The target is a bacterial repeat domain-containing protein from Thermotogae, possibly a single domain of it: MRNGWYTDGEKLSEDLPYTFNTSDWLPTQGVTDTLPIVAWFPPVFYHFNVVANPPEGGEVMESGVFIYGAPMTLGAIPNDNYVFRNWTFEGAEFSDNPLWEGNSTFFLARSTCIGCTEFTIVGNFDLDVPDTITVNLRAEPPEGGEVSGGGKFSKGSSTTISAVPNSGYEFSGWYFDPCGSPFSDSQTLTLSNLQVDWALFASFHKPF

The starting binder is a nanobody (VHH), numbered sequentially rather than by an antibody scheme: EVQLVESGGGLVQAGGSLRLSCVASGITTSGSPMAWYRQPPGNERDWVATIIGDNIYYADSVKGRFTVSRDNAKNTLYLQMNSLEPEDTATYYCWDQKNDIWGQGTLVTVSS

Modelled complex:
């Protein structure tokens, strides 16, 4: 049986929408009756386009062509500094789709949109960059002195760090790496426009 | 997995220029303090420059002659070295502080 509108096994039309005049079916003697009309539809193929938002946020899968009611698997793998948030859909609503916030899910390819055959599924990623940054300070050796001014700060803010030698020690400088020349030889230093985490140590030495 | 690869070193006459590259893979250069260090023959590794956030810091010995830049699309850190002096002869290393990863280095030789 081909797609179309049928009554009692007899094909009425292949038109979508089907329009008919009820007077063509009414009894001439004013008797009311019920006209059963059945719609038959062929399988619908869906084209799913699975994309990342933003594109640099991660890898997403699986674009493809699916028959109506077929199970479809979605997968997302975040890139560095991103976290997966959720899946969203463009072009149609899917009645059996669980809105998963996890990196992996599946759903049945069923749409309530008549005539829709192309859909976009968006894997949304958020940049996992905290609103704060951390300034990590340490003394080297730990008994050589005291450091202050570290901790958590809002992005774009400033802090003043300080290094005070303990008795018997002298300040040698602030360092990013244990080797080489100091970043600064000033005991007090202002770090401005904090955008990412900092790690510094204050080096101390015994004079002779 | 995480890797830094330096290139662009070579032999150059005093007063000349070179541009070093540090290509990162497995990390992004913008999310970590990144630095250039150099090790002169027979000497300790020495700090050259650091880029952290939008800020760039230079050692006094290279200030005004060396420039750090970053290309986020290529995930690459650059060191432009101008007015090179024989004292700049060293193996130059790229460093990612967050992961404590060093490149293998690129040799720069400045002849008089």
């Amino acid at each position: 049986m081909r797609n179309g509108w049928y009554t009692d096994g007899e094909k009425l039309s292949e038109d979508l929408p089907y329009t008919f005049n009820t007077s063509d079916w009414l009894p001439t003697q004013g008797v009311t009756d019920t006209l059963p009309i059945v719609a038959w539809f062929p399988p619908v193929f869906y084209h799913f386009n699975v994309v990342a938002n933003p594109p640099e946020g991660g890898e997403v899968m699986e674009s493809g062509v699916f028959i109506y009611g077929a199970p479809m698997t979605l997968g997302a793998i975040p890139n560095d500094n991103y976290v997966f948030r959720n899946w969203t859909f463009e072009g149609a609503e899917f009645s059996d789709n669980p809105l998963w916030e996890g990196n992996s899910t599946f759903f049945l390819a069923r749409s309530t949109c008549i005539g829709c055959t192309e859909f976009t599924i968006v894997g949304n990623f958020d940049l996992d960059v905290p609103d704060t940054i951390t300034v990590n300070l340490r003394a080297e050796p730990p008994e050589g002195g005291e450091v202050s001014g570290g901790g958590k700060f809002s992005k774009g803010s400033s802090t003043t760090i300080s290094a005070v030698p303990n008795s018997g020690y002298e300040f040698s400088g602030w360092y990013f790496d244990p080797c080489g020349s100091p970043f600064s030889d000033s005991q007090t230093l202002t770090l401005s426009n904090l955008q990412v985490d900092w790690a510094l140590f204050a080096s101390f030495h015994k004079p002779f | 997995e995480v890797q830094l690869v330096e290139s662009g070193g070579g032999l150059v006459q005093a007063g000349g220029s070179l541009r070093l590259s540090c290509v990162a893979s497995g990390i992004t250069t913008s999310g970590s303090p990144m630095a250039w260090y150099r090790q002169p023959p027979g000497n300790e590794r020495d700090w050259v420059a650091t880029i952290i956030g939008d800020n760039i810091y230079y050692a006094d010995s290279v200030k005004g002659r060396f420039t750090v830049s970053r290309d986020n699309a290529k995930n690459t850190l650059y060191l432009q070295m101008n007015s090179l002096e024989p004292e700049d002869t060293a193996t130059y290393y790229c460093w990612d502080q967050k992961n404590d990863i060093w490149g293998q280095g690129t040799l720069v030789t400045v002849s008089s």

The nanobody sits on a patch made mostly of loops and marked by the target's aromatic F176, F183 and W198. Binder T50 and W95 rest against F176, W47 and Y57 against F183, and I52 and Y57 against W198. Around them, binder D46 hydrogen-bonds to target S181, N55 to the backbone of S192, and Q97 to the backbone of F176 and A199. Every structure and binding outcome here comes from computation, not experiment.

Problem: Binder S32, in CDR1, has no consistent contact with the target. What does the swap S32R do?

Solution: Predicted affinity falls sharply, and the design has no reliable binding pose. The serine has no contact to lose, so the contacts do not explain the drop. The starting design stays.

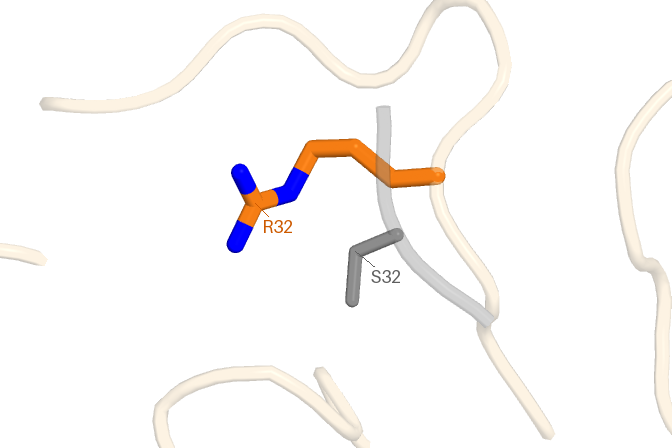
S32R overlaid on the earlier pose, with the old side chain gray and the new one orange; target residues, blue in the close-ups, are too distant to appear here. Throughout, dashed lines are the polar contacts of just the one model drawn; the text counts only contacts that most of the models share.

Problem: In CDR2, G53 grazes target Q195 and V196, while Y57 lies against target F183 and W198. How does G53A/Y57F fare?

Solution: It underperforms badly in silico and cannot be placed on the target with confidence. Adding a methyl group at 53 or removing the hydroxyl at 57 could be responsible, and this design cannot separate the two.

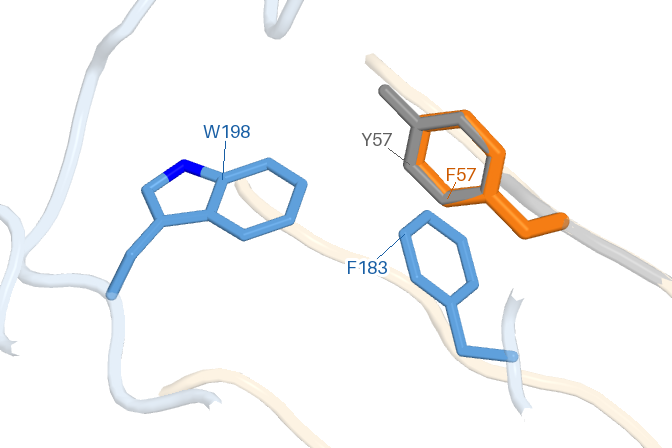
Y57F overlaid on the earlier pose, with target F183 and W198.

Problem: Binder N55 hydrogen-bonds to the backbone of target S192, and Y57 meets target F183 and W198. What happens with the aliphatic pair N55V/Y57L?

Solution: The pair is predicted to be very damaging, leaving no dependable pose. Valine's side chain cannot form a hydrogen bond, and leucine lacks a flat ring to lay against the aromatics. Either loss may matter.

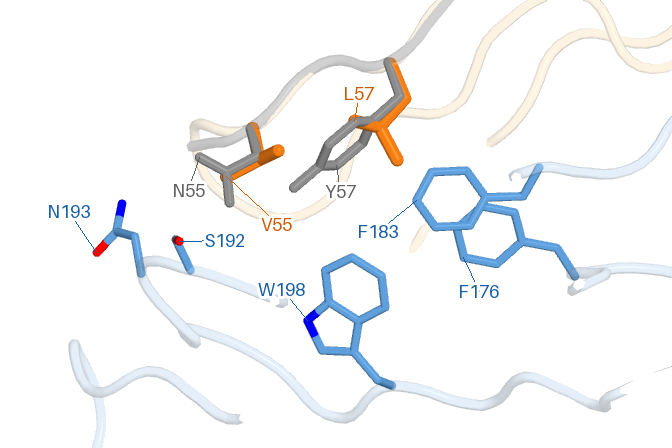
N55V/Y57L on the earlier pose, among target F176, F183, S192, N193 and W198.

Problem: Also in CDR2, T50 touches target F176, and D54 only brushes target N193 and Q195. What follows from T50G/D54N?

Solution: Predicted affinity falls steeply, and the placement becomes uncertain. Glycine removes the side chain that meets F176 and may loosen the backbone, while asparagine removes a negative charge. Neither swap can be blamed individually.

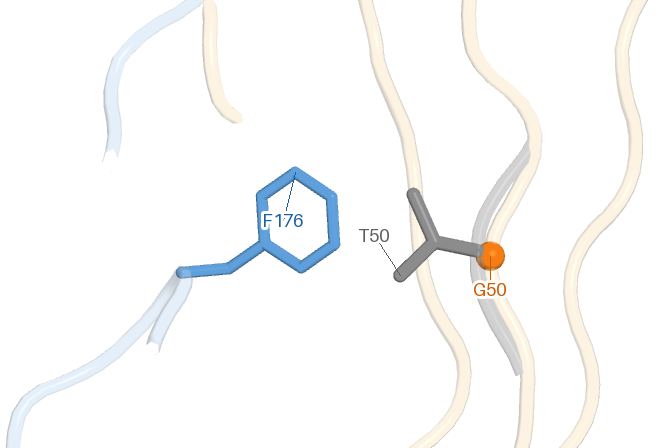
T50G on the earlier pose, beside target F176.

Problem: Binder G53 makes only glancing contact with target Q195 and V196. How does G53P compare with the starting design?

Solution: It underperforms by a wide margin in silico, with no convincing pose. Glycine allows backbone angles that proline forbids and takes up less room, so CDR2 may need either its flexibility or its small size.

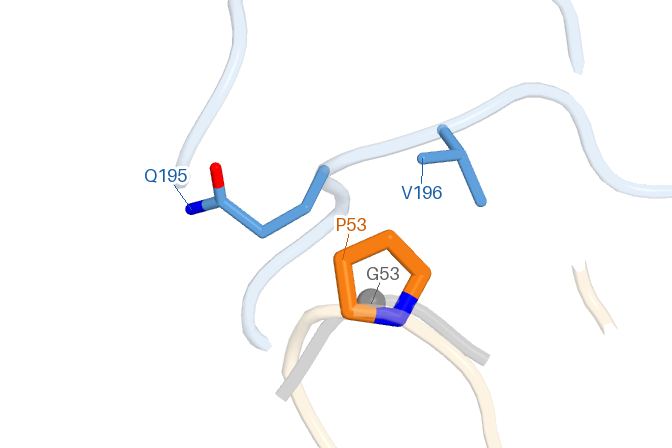
G53P on the earlier pose, near target Q195 and V196.

Problem: The ring of binder Y57 rests on target F183 and W198. What is the effect of a larger ring, Y57W?

Solution: The swap is predicted to be severely damaging, and no trustworthy complex emerges. Being aromatic is evidently not enough here, and the indole may be too bulky for the space.

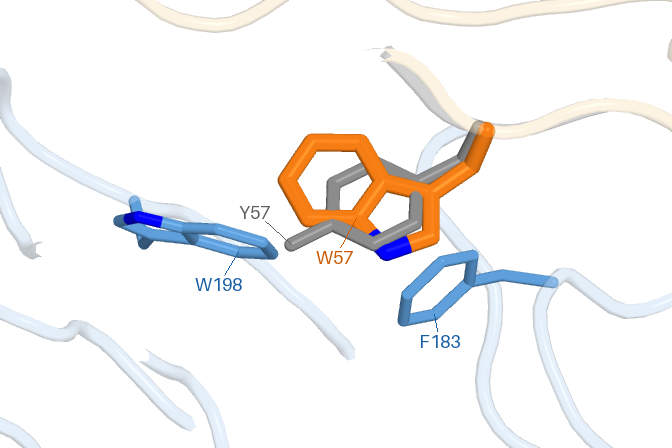
Y57W on the earlier pose, with target F183 and W198.

Problem: The amide of binder N55 bonds to the backbone of target S192. What does N55Q, longer by one methylene, do?

Solution: Predicted affinity rises. Q55 hydrogen-bonds to the backbone of both S192 and N193, and the binder's framework Y37 gains a hydrogen bond to the backbone of target D177. The extra reach probably presents the same amide to the target loop more comfortably. N55Q is carried forward as the best design so far.

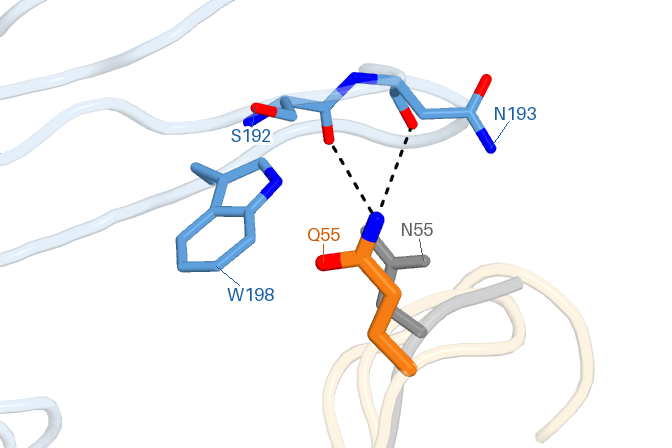
N55Q with target S192, N193 and W198.

Problem: In this design, CDR2's I52 sits against target V196 and W198, and Q55 bonds to the backbone of target S192 and N193. How does I52V/Q55D fare?

Solution: It falls far short in silico, without a reliable pose. Valine trims the hydrophobic side chain, while aspartate is shorter than glutamine, negatively charged and normally unable to donate a side-chain hydrogen bond. Both changes could contribute.

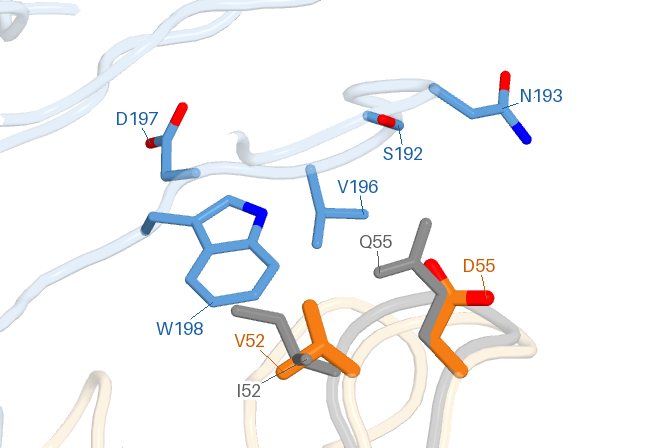
I52V/Q55D on the earlier pose, with target S192, N193, V196, D197 and W198.

Problem: Binder G53 now just grazes target V196. What happens with G53E?

Solution: Predicted affinity falls heavily, and the binding mode is unresolved. Glutamate brings bulk and charge, but neutral proline also fares poorly, so the loss of glycine may be the common cause.

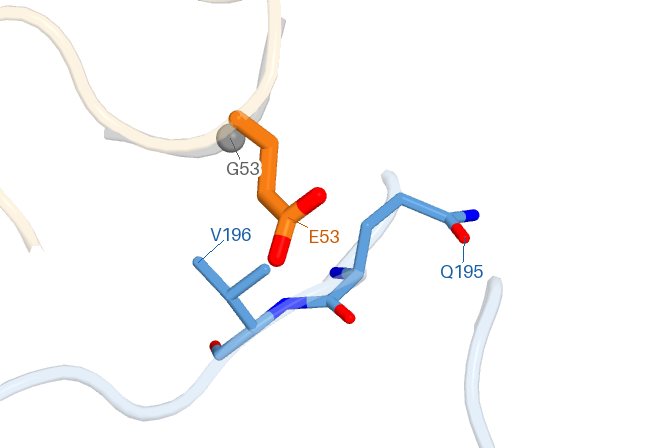
G53E on the earlier pose, near target Q195 and V196.

Problem: At the same glycine, lightly touching target V196, what does the small polar swap G53S do?

Solution: It too is predicted to be highly damaging, with no credible pose. That even serine is not tolerated suggests the loop needs a backbone shape or close fit available only to glycine.

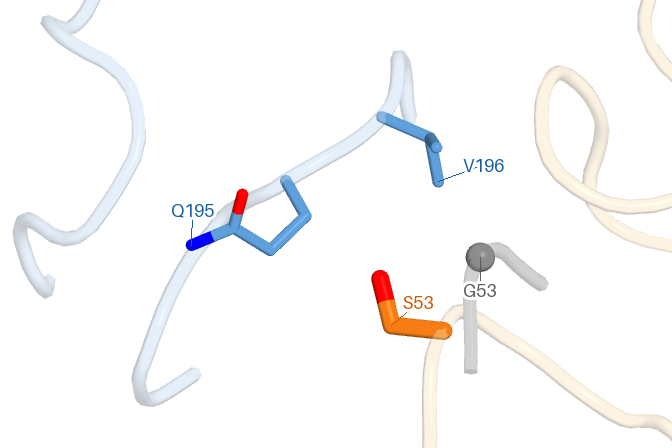
G53S with target Q195 and V196.

Problem: Binder Q55 reaches the backbone of target S192 and N193. How does Q55M, similar in length but nonpolar, compare?

Solution: It underperforms the best design so far in silico. M55 loses the hydrogen bonds and merely brushes N193, although the binder's framework R45 gains a backbone-to-backbone bond with target G180. The position appears to need the amide as well as the length, and Q55 stays.

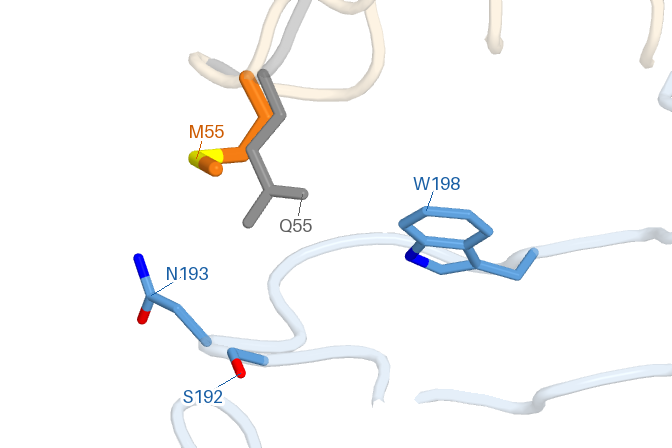
Q55M with target S192, N193 and W198.

Problem: Binder Y57 lies against target F183 and W198. What does Y57F do when added alone to the N55Q design?

Solution: The swap is predicted to be advantageous. F57 keeps the same aromatic partners, and binder Y37 picks up contact with target C179. A plain phenyl ring seems to suit this hydrophobic spot better than tyrosine or tryptophan, though its unchanged contacts do not show why. The result also points to G53A as the likelier cause of the G53A/Y57F drop, although that design lacks Q55. N55Q/Y57F becomes the best design so far.

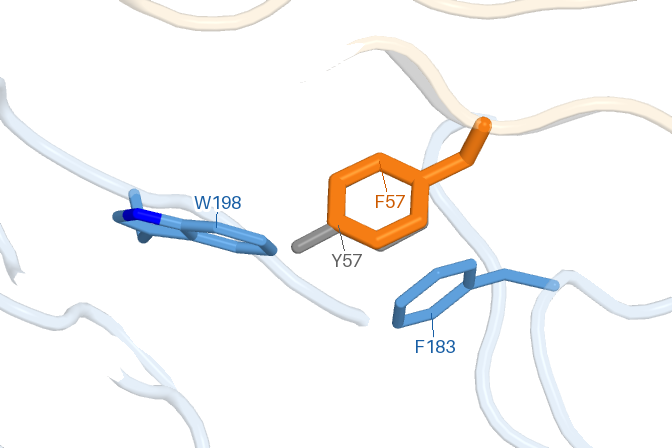
Y57F with target F183 and W198.

Problem: Binder I52 still meets target V196 and W198, and Q55 now bonds to the backbone of target S192 alone. What follows from I52A/Q55N?

Solution: Predicted affinity falls a long way, and no pose can be trusted. Alanine strips away most of a hydrophobic side chain, and asparagine reverses the earlier lengthening at 55. How the loss divides between them is unknown.

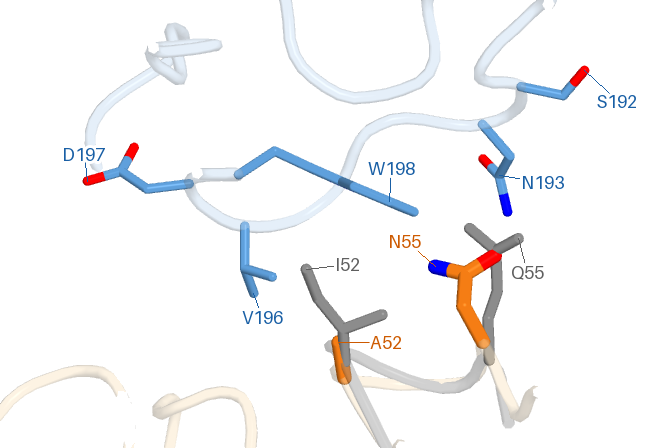
I52A/Q55N on the earlier pose, with target S192, N193, V196, D197 and W198.

Problem: P33 in CDR1 skims target D197, and T50 in CDR2 rests on target F176. How does P33F/T50M fare?

Solution: It greatly underperforms in silico. F33 contacts target F176, V196 and W198, and M50 still meets F176, but the nanobody shifts. Binder Y37 trades its contacts with target D177 and C179 for packing and a backbone hydrogen bond at P178, while binder D46 settles against S181. Two larger side chains beside F176 may crowd the binder out of position.

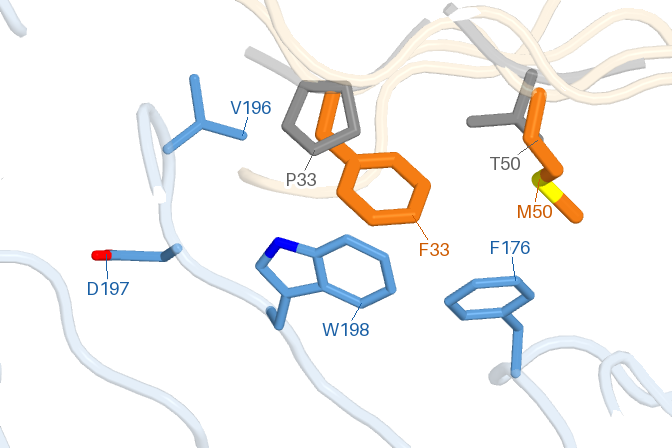
P33F/T50M with target F176, V196, D197 and W198, the old binder overlaid on the new pose.

Problem: In CDR1, S32 has no lasting target contact, and P33 scarcely reaches target D197. What does S32R/P33L do?

Solution: It outperforms the best design so far in silico. R32 forms a salt bridge with target D80, and L33 lies against target F176. Binder I27 gains contact with D80 and binder I52 with F176. Meanwhile Y37 leaves target C179, and binder D100 comes close to the like-charged target D177.

S32R alone is predicted to be very damaging in the starting design, so arginine's effect appears to depend on context. Replacing proline may let CDR1 turn it toward D80, but Q55 and F57 are also present now. Neither new swap earns the credit alone, and both are carried forward.

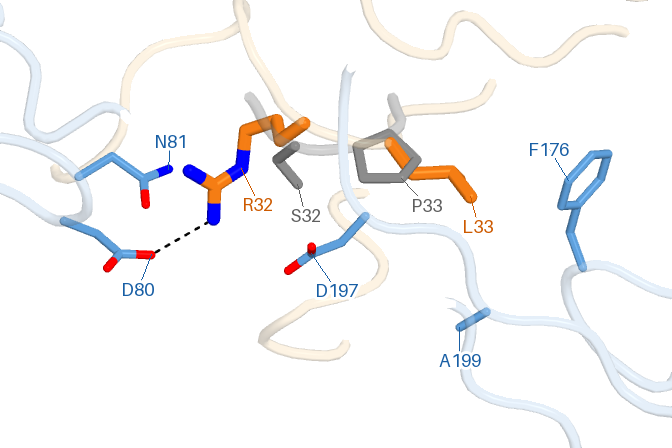
S32R/P33L with target D80, N81, F176, D197 and A199, the old binder overlaid on the new pose.

Problem: Binder L33 leans on target F176. What is the effect of L33F?

Solution: Predicted affinity falls. F33 touches target W198 and A199 as well as F176, but Q97 in CDR3 loses its hydrogen bonds to the backbone of F176 and A199. The ring probably displaces Q97, at a cost the added packing does not repay. L33 stays.

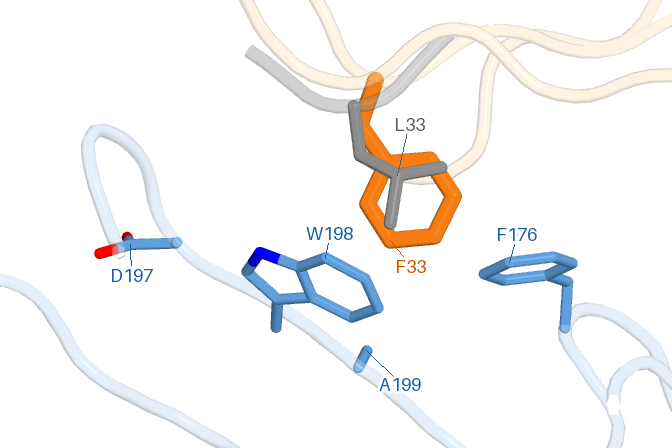
L33F with target F176, D197, W198 and A199.

Problem: In CDR1, T28 sits against target Y82, and G31 grazes target V196. How does T28L/G31M compare?

Solution: The pair is predicted to be damaging and is not kept. L28 retains the contact with Y82, and M31 meets target N81, so the contacts offer no clear explanation. Greasy side chains may suit this fairly polar edge poorly, or the loop may miss glycine's flexibility.

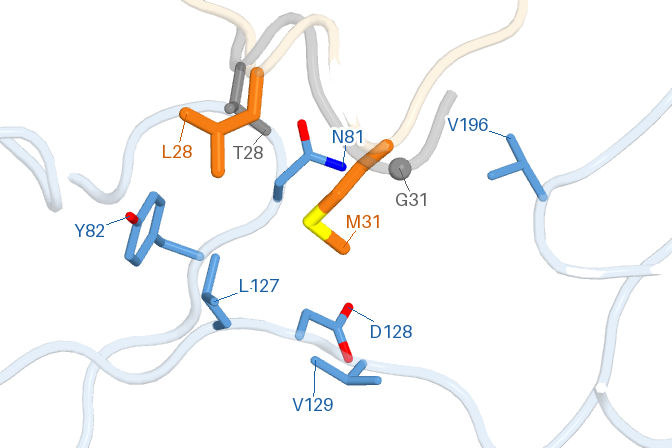
T28L/G31M with target N81, Y82, L127, D128, V129 and V196.

The best design overall carries S32R/P33L/N55Q/Y57F. It far outperforms the start in silico, and its interface is predicted with confidence. Its sequence is: EVQLVESGGGLVQAGGSLRLSCVASGITTSGRLMAWYRQPPGNERDWVATIIGDQIFYADSVKGRFTVSRDNAKNTLYLQMNSLEPEDTATYYCWDQKNDIWGQGTLVTVSS

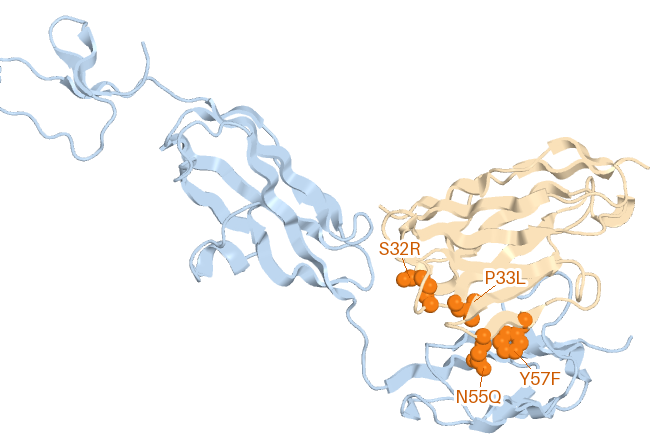
The final complex, with the target pale blue, the binder pale orange and the side chains that differ from the start as orange spheres.

The predictions favor a binder that covers target F176, F183 and W198 with well-fitted hydrophobic surface. Binder L33, W47, T50, I52 and W95 gather around F176, W47 and F57 cover F183, and I52 and F57 cover W198. Among the residues tried, leucine is favored at 33 and phenylalanine at 57. T50 and I52 look worth keeping, although they are only ever changed alongside another swap.

Around that core, the predictions favor polar side chains with enough reach: a glutamine amide at binder 55 for the backbone of target S192, and arginine at 32, together with L33, for target D80. In the modelled complex, binder Y37, E44, D46 and Q97 also hydrogen-bond to the target backbone, and N99 to target D80, though no swap tests these positions.

The predictions argue against replacing binder G53, however little it touches, against shortening or removing the amide side chain at 55, and against tryptophan at 57. They also disfavor extra bulk beside target F176 when it shifts the pose or costs binder Q97 its hydrogen bonds.